Designing a minibinder against the bacterial FAD assembly factor SdhE

The target, SdhE: MTGSGGDGTDTDLSRLRWGCRRGMRELDLLLLAFLERAYAAQPQNTRAAFRRLLRMPDPLLLEWLLGRCIPPDPELAHVVAEIRRTAAA

The starting binder, 65 residues long: SEIEEKEKEMRELIFIFNKIFVKYEDGMEAGDGRRAEALARALLQVFREFYKVRQIKKRLEAAAQ

A model of the two together, with the target as the first chain:
């Protein structure tokens, strides 16, 4: 049995950082700013929602993060709001 | 009621979105880029339909107050 709870480890952050690099400057900057400045302090359900968000295809990420659209899932909606708030700070 | 009909449509669209997302992830995992791209476009269209229905529901709710 391996230990679970790899959240916030250097390996986890490296994988998340890779997932934040979508090849679009504005999108990458939003995702990386949240990862570097806010992610570790978030509750576990918000950190899990961020990991789920990174699995979404780029067209949806663009709609939610750069557009005015709110995701239907409440936990995704919350993390999108936190990403936008972090960028505005 | 019209609000209840929109709520039902929204639940149906969420169900469809989730089913397509599973297939999208299967395509990504299998390395089938053409399938994954087509499913990503479908996910976007289902979300856009959901958003339109949610906006209609909001207008109906505002009118009922």
């Amino acid at each position: 049995m391996t230990g679970s709870g790899g959240d916030g480890t250097d390996t986890d952050l490296s994988r998340l950082r890779w997932g934040c690099r979508r090849g679009m400057r504005e999108l990458d900057l939003l995702l990386l700013a949240f990862l570097e400045r806010a992610y570790a302090a978030q509750p576990q359900n918000t950190r899990a929602a961020f990991r789920r968000l990174l699995r979404m295809p780029d067209p949806l990420l663009l709609e939610w993060l750069l557009g005015r659209c709110i995701p239907p899932d409440p936990e995704l909606a919350h993390v999108v709001a936190e990403i936008r708030r972090t960028a505005a700070a | 009621s019209e609000i209840e009909e929109k709520e039902k449509e929204m639940r149906e669209l969420i169900f469809i979105f989730n089913k397509i997302f599973v297939k999208y992830e299967d395509g990504m995992e299998a390395g089938d880029g053409r399938r994954a791209e087509a499913l990503a476009r479908a996910l976007l269209q289902v979300f856009r339909e959901f958003y339109k229905v949610r906006q209609i529901k909001k207008r109906l709710e505002a009118a009922a107050q």

The site on SdhE combines helical residues (Arg55, Leu60, Glu63 and Trp64) with loop residues (Met56, Pro57 and the stretch from Arg68 to Asp73). The binder faces it with two helices. Every structure and outcome described here is a computed prediction, and none has been checked by experiment. Each variant is made from the best design so far, called the incumbent, and is compared with it. The starting binder holds that role until a variant replaces it.

1. Arg54, on the binder's second helix, hydrogen-bonds to the backbone of target Ile70 and Pro71. What happens with tyrosine in place of Arg54? Result: The mutation is predicted to destabilize the complex greatly. Tyrosine rests against Ile70 without those hydrogen bonds. Elsewhere, binder Phe17 gains contact with target Trp64, and binder Leu43 leaves target Pro57. A rigid ring probably follows this loop less well than a long, flexible side chain with a polar tip.

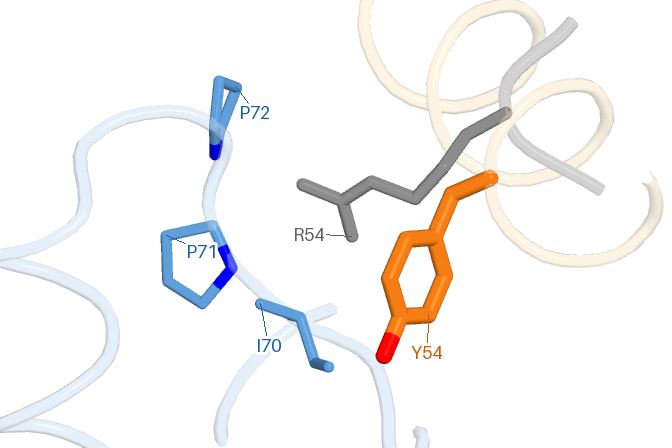
Tyrosine (orange) in place of binder Arg54 (gray), with target Ile70, Pro71 and Pro72 in blue. Each close-up shows one of several predicted models, with close polar atoms joined by dashes; the text goes by what most predictions agree on, which may be fewer bonds.

2. On the first helix, binder Glu25 forms a salt bridge with target Arg55. How does tryptophan in place of Glu25 fare? Result: A large destabilization is predicted. The binder can no longer be placed reliably, so there are no new contacts to interpret. Tryptophan is bulky and neutral, and the missing charge pair is a plausible cause.

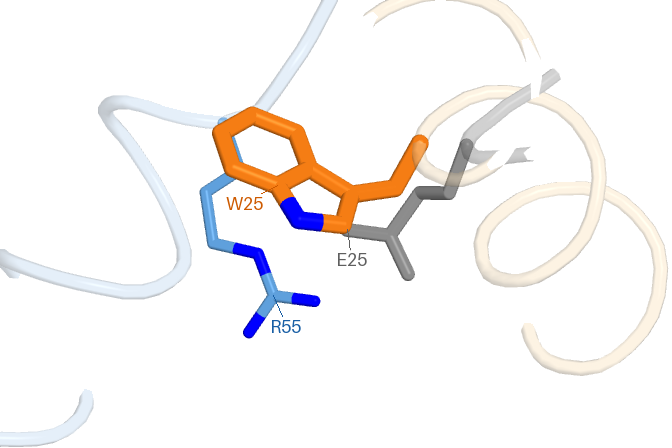
Tryptophan in place of binder Glu25, shown with target Arg55.

3. Binder Tyr24, also on the first helix, lies against target Pro57. What is the effect of aspartate in place of Tyr24? Result: The complex is predicted to be far less stable, and its arrangement becomes uncertain. Aromatic rings often stack well on proline, and a short, charged side chain presumably cannot supply that flat surface.

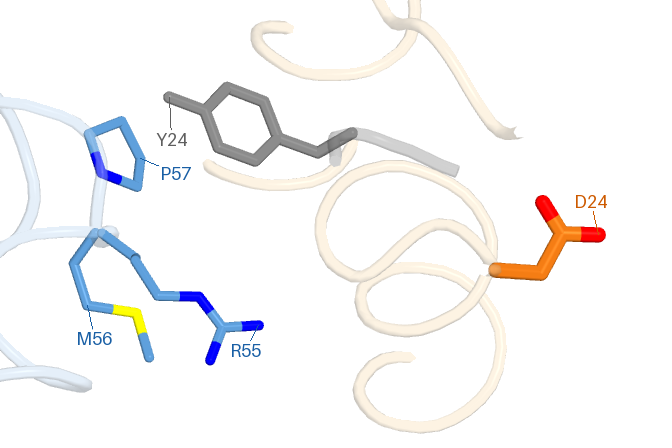
Aspartate in place of binder Tyr24, overlaid on the incumbent's pose with target Arg55, Met56 and Pro57.

4. Binder Glu25 pairs with target Arg55, and glutamine has nearly the same shape as glutamate. What does glutamine in place of Glu25 do? Result: It is predicted to destabilize the complex severely, leaving no dependable model of the interface. Since glutamine keeps the size and can still hydrogen-bond, the negative charge appears to be what matters. The tryptophan variant fits this reading too.

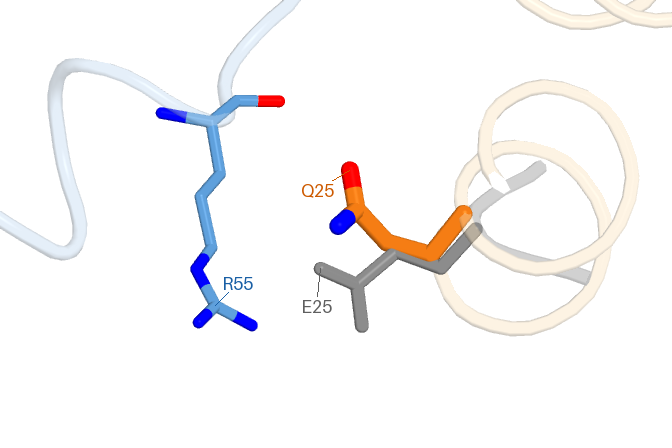
Glutamine in place of binder Glu25, shown with target Arg55.

5. Phe47, on the binder's second helix, touches target Leu60, Glu63, Trp64, Cys69, Ile70 and Pro72. How does the complex respond to methionine in place of Phe47? Result: Predicted stability falls steeply. Methionine keeps only Glu63, Trp64 and Cys69. Binder Phe17 gains target Trp64 and Pro72, and binder Leu43 gains target Leu60. However, binder Arg48 loses its salt bridge to Glu63, and binder Arg54 its hydrogen bond to Ile70. Methionine seems to give up packing and disturb its neighbors without adding a polar bond of its own.

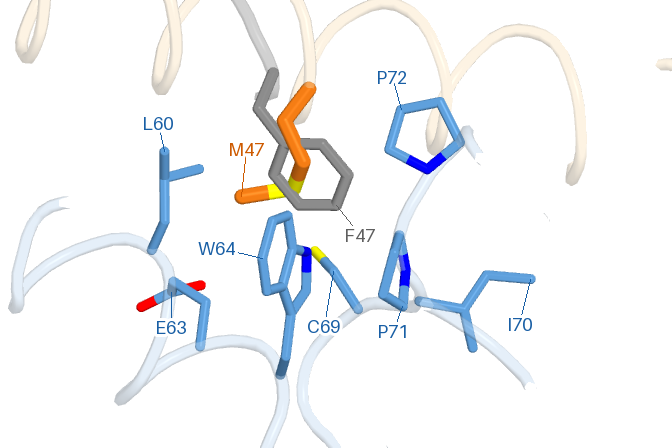
Methionine in place of binder Phe47, with target Leu60, Glu63, Trp64 and Cys69 through Pro72.

6. Binder Leu44, on the second helix, sits against target Pro59 and Glu63. What follows from valine in place of Leu44? Result: This variant is predicted to destabilize the complex strongly. Valine touches target Pro59 and Leu60 but not Glu63, while binder Phe17 picks up target Trp64. Valine's shorter reach and lower preference for helices may both contribute.

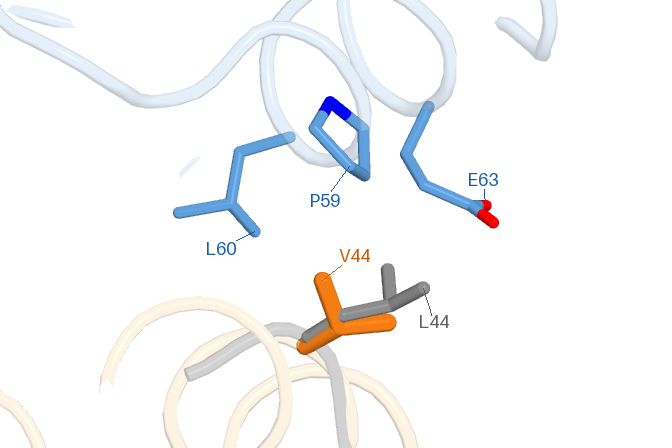
Valine in place of binder Leu44, with target Pro59, Leu60 and Glu63.

7. The target residues around binder Phe47 include acidic Glu63 as well as hydrophobic Leu60, Trp64 and Ile70. What about arginine in place of Phe47? Result: The prediction is a much less stable complex, with no trustworthy placement of the binder. Burying a long, charged side chain here probably costs more than any pairing with Glu63 could repay.

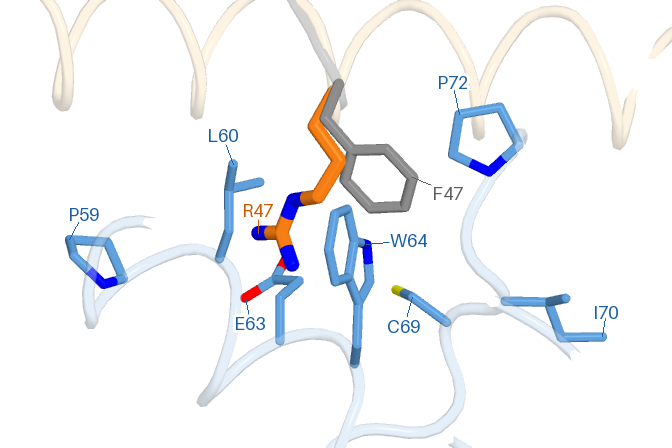
Arginine in place of binder Phe47, overlaid on the incumbent's pose with target residues including Leu60, Glu63, Trp64 and Ile70.

8. Binder Phe21, on the first helix, contacts target Met56. How does arginine in place of Phe21 compare? Result: It is predicted to destabilize the complex greatly, and how the proteins would meet is unclear. The mutation likely sacrifices a favorable pairing of an aromatic ring with methionine, while bringing positive charge near target Arg55.

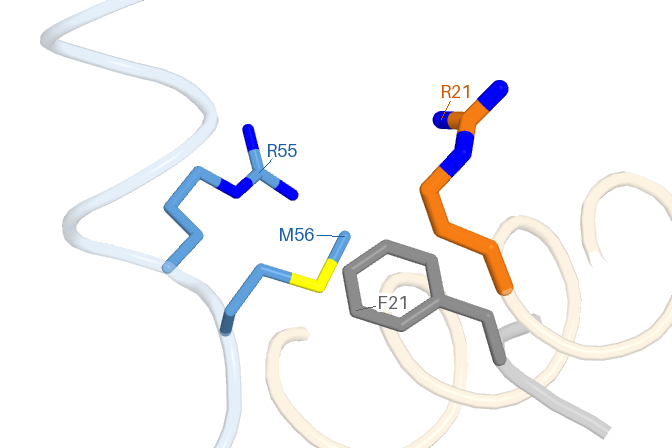
Arginine in place of binder Phe21, with target Arg55 and Met56.

9. Binder Arg54 donates hydrogen bonds to the target backbone at Ile70 and Pro71. What comes of isoleucine in place of Arg54? Result: A large loss of stability is predicted. Isoleucine makes no lasting contact with the target, and binder Phe47 loses touch with target Glu63. Taken with the tyrosine variant, this suggests that the position benefits from arginine's combination of reach, flexibility and polarity.

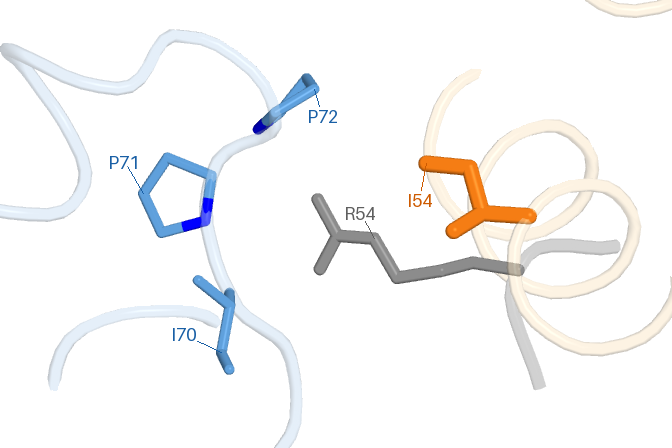
Isoleucine in place of binder Arg54, with target Ile70, Pro71 and Pro72.

10. Phe17, on the binder's first helix, leans on target Leu60. What happens with methionine in place of Phe17? Result: The mutation is predicted to destabilize the complex severely, and the binder's position is left in doubt. Methionine is also hydrophobic, so the breadth or rigidity of the ring may be the important property.

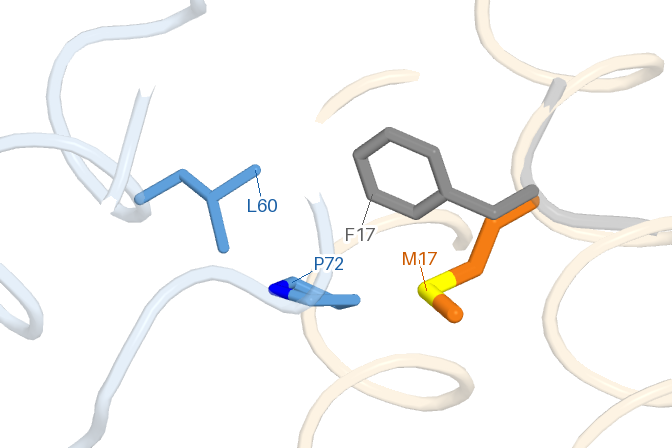
Methionine in place of binder Phe17, with target Leu60 and Pro72.

11. Leucine offers a branched hydrocarbon where binder Phe17 meets target Leu60. How does leucine in place of Phe17 fare? Result: The modelled complex is far less stable, and no reliable arrangement emerges. With methionine and leucine both falling short, the reasonable inference is that this position favors a large aromatic side chain.

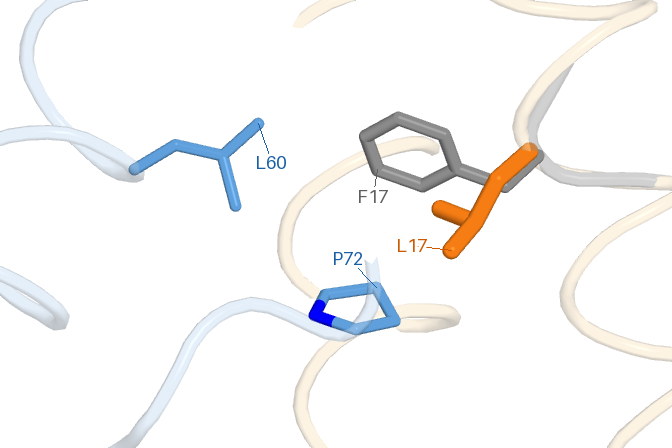
Leucine in place of binder Phe17, overlaid on the incumbent's pose with target Leu60 and Pro72.

12. Binder Phe47 spans the target's helix (Leu60, Glu63, Trp64) and loop (Cys69, Ile70, Pro72). What is the effect of serine in place of Phe47? Result: It is predicted to stabilize the complex greatly, and this variant becomes the incumbent. Serine hydrogen-bonds to Trp64 and the backbone of Ile70, and touches Pro72. Binder Phe17 now reaches Trp64 and Pro72, binder Leu44 trades target Pro59 for Leu60, and binder Arg54 loses its hydrogen bond to Ile70. The small hydroxyl probably satisfies polar groups that a phenyl ring can only cover, while leaving room for neighbors to do the packing.

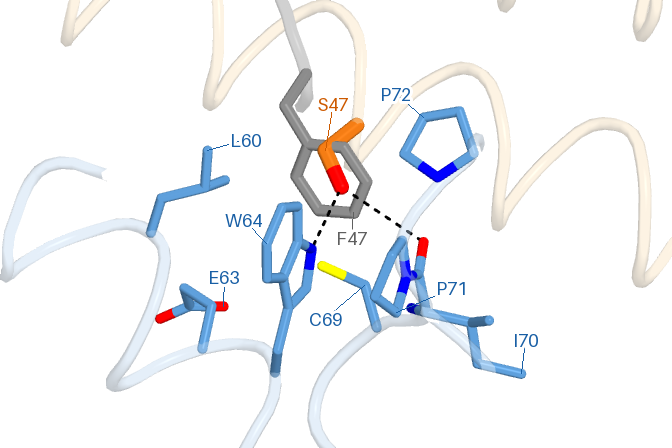
Serine in place of binder Phe47, with target Leu60, Glu63, Trp64 and Cys69 through Pro72.

13. The incumbent's Ser47 hydrogen-bonds to target Trp64 and Ile70 and touches Pro72. What does tryptophan in place of Ser47 do? Result: A strong destabilization is predicted, so serine stays. Tryptophan contacts target Leu60, Glu63, Trp64, Cys69 and Pro72 but makes neither hydrogen bond. Binder Arg54 regains its bond to Ile70, binder Tyr51 loses contact with Ile70, and binder Leu44 exchanges Glu63 for target Pro59. Broad packing here seems to be worth less than serine's close polar fit.

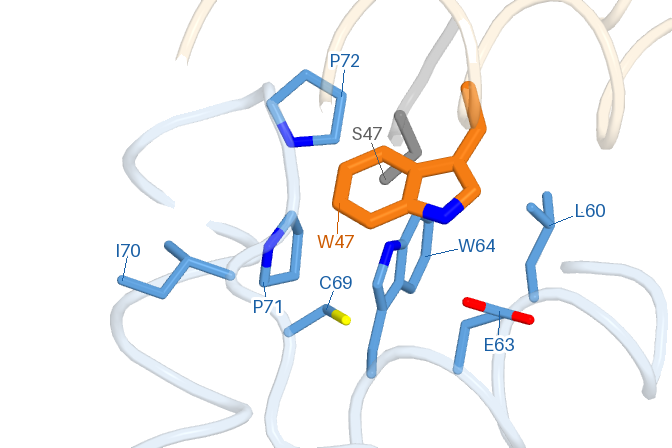
Tryptophan in place of binder Ser47, with target Leu60, Glu63, Trp64 and Cys69 through Pro72.

14. Binder Arg48, on the second helix, forms a salt bridge with target Glu63. What follows from glutamate in place of Arg48? Result: The mutation is predicted to destabilize the complex and is not kept. The new carboxylate sits close to Glu63, so repulsion most likely takes the place of attraction.

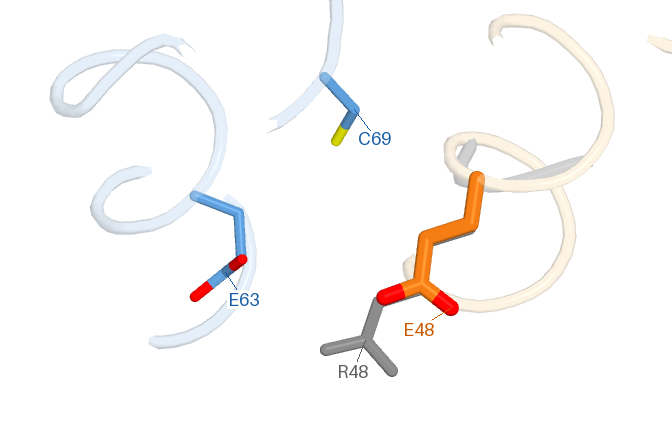
Glutamate in place of binder Arg48, with target Glu63 and Cys69.

15. Binder Tyr24 still rests on target Pro57. How does the complex respond to arginine in place of Tyr24? Result: Its predicted stability drops sharply, and the binder cannot be positioned with confidence. Neither aspartate nor arginine substitutes for tyrosine, which points to the lost ring more than to the sign of the charge.

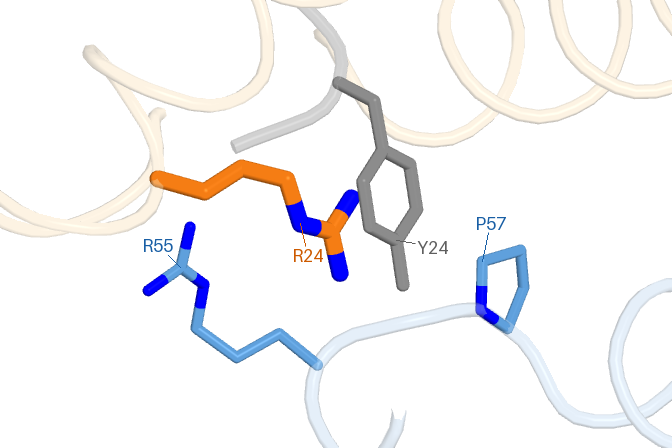
Arginine in place of binder Tyr24, overlaid on the incumbent's pose with target Arg55 and Pro57.

16. Binder Leu43 meets target Pro57 from the second helix. What about isoleucine in place of Leu43? Result: This variant is predicted to destabilize the complex greatly. Isoleucine touches target Leu60 instead of Pro57, while binder Phe17 leaves Leu60 and gains target Leu76. Although the side chain's size is unchanged, branching nearer the backbone apparently rearranges the hydrophobic cluster.

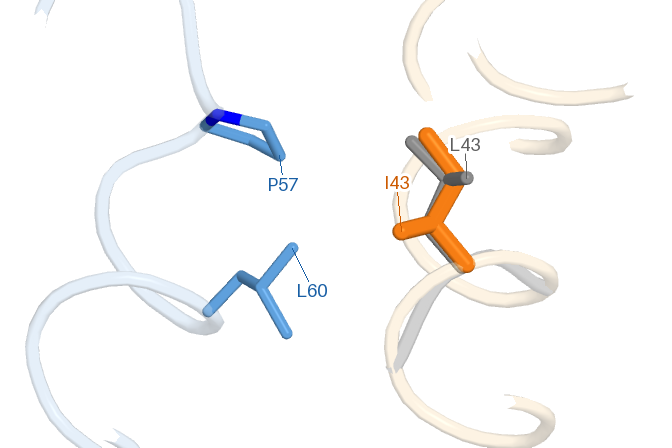
Isoleucine in place of binder Leu43, with target Pro57 and Leu60.

17. In the incumbent, Ile14 on the first helix touches target Pro72. What comes of leucine in place of Ile14? Result: The mutation is predicted to stabilize the complex, and it joins Ser47 in the new incumbent. Leucine keeps Pro72 and also reaches target Asp73. Its shape may cover the loop better, and its greater preference for helices could help as well.

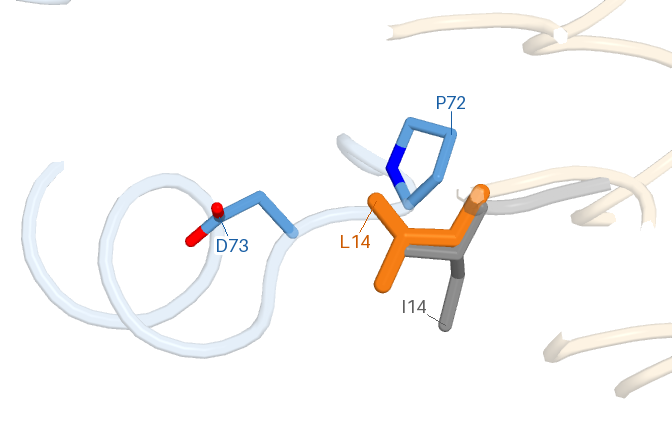
Leucine in place of binder Ile14, with target Pro72 and Asp73.

18. Binder Leu14 lies against target Pro72 and Asp73. How does histidine in place of Leu14 compare? Result: Predicted stability is essentially unchanged, and leucine stays. Histidine keeps those contacts and adds a hydrogen bond to Asp73, while binder Phe50 gains target Pro71. The added contacts bring no clear benefit, perhaps because the new bond only replaces bonds to water.

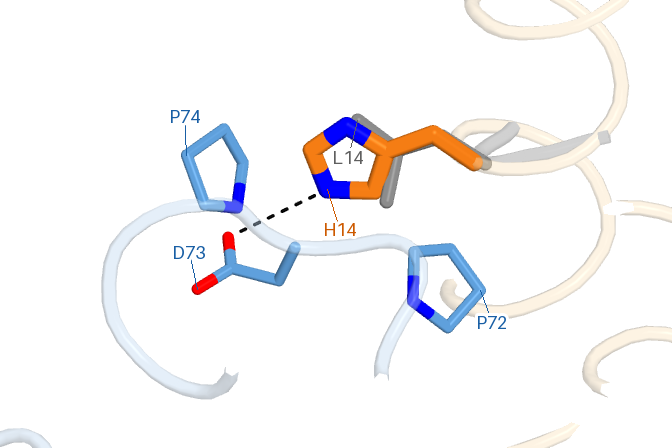
Histidine in place of binder Leu14, with target Pro72, Asp73 and Pro74.

The best design overall carries serine in place of Phe47 and leucine in place of Ile14, and is predicted to form a far more stable complex than the starting binder.

Its sequence: SEIEEKEKEMRELLFIFNKIFVKYEDGMEAGDGRRAEALARALLQVSREFYKVRQIKKRLEAAAQ

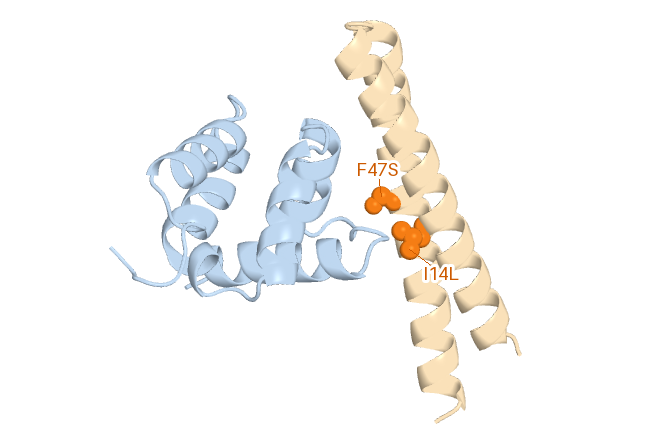
The whole final complex, with SdhE in pale blue, the binder in pale orange, and binder Leu14 and Ser47 as orange spheres.

Against SdhE, the predictions favor aromatic side chains along the binder's first helix: Phe17 against target Met56, Leu60, Trp64 and Pro72, Phe21 against target Arg55 and Met56, and Tyr24 on target Pro57. On the second helix they favor Leu43 against target Pro57 and Leu44 against target Leu60 and Glu63. Binder Ala40, Phe50 and Tyr51 add further packing, though no variant tests them. At binder position 14, leucine and histidine serve about equally beside target Pro72 and Asp73.

Among the polar positions, the predictions favor a small hydroxyl at binder position 47, bonded to target Trp64 and the Ile70 backbone. They also favor complementary charges, with binder Glu25 facing target Arg55 and binder Arg48 facing target Glu63. Arginine is the best residue tried at binder position 54, although its modelled role in the final design is packing against target Ile70. The binder changes they disfavor are larger side chains at 47, loss of the rings at 17, 21 or 24, branching next to the backbone at 43 or 44, and removal or reversal of the charges at 25 and 48, respectively.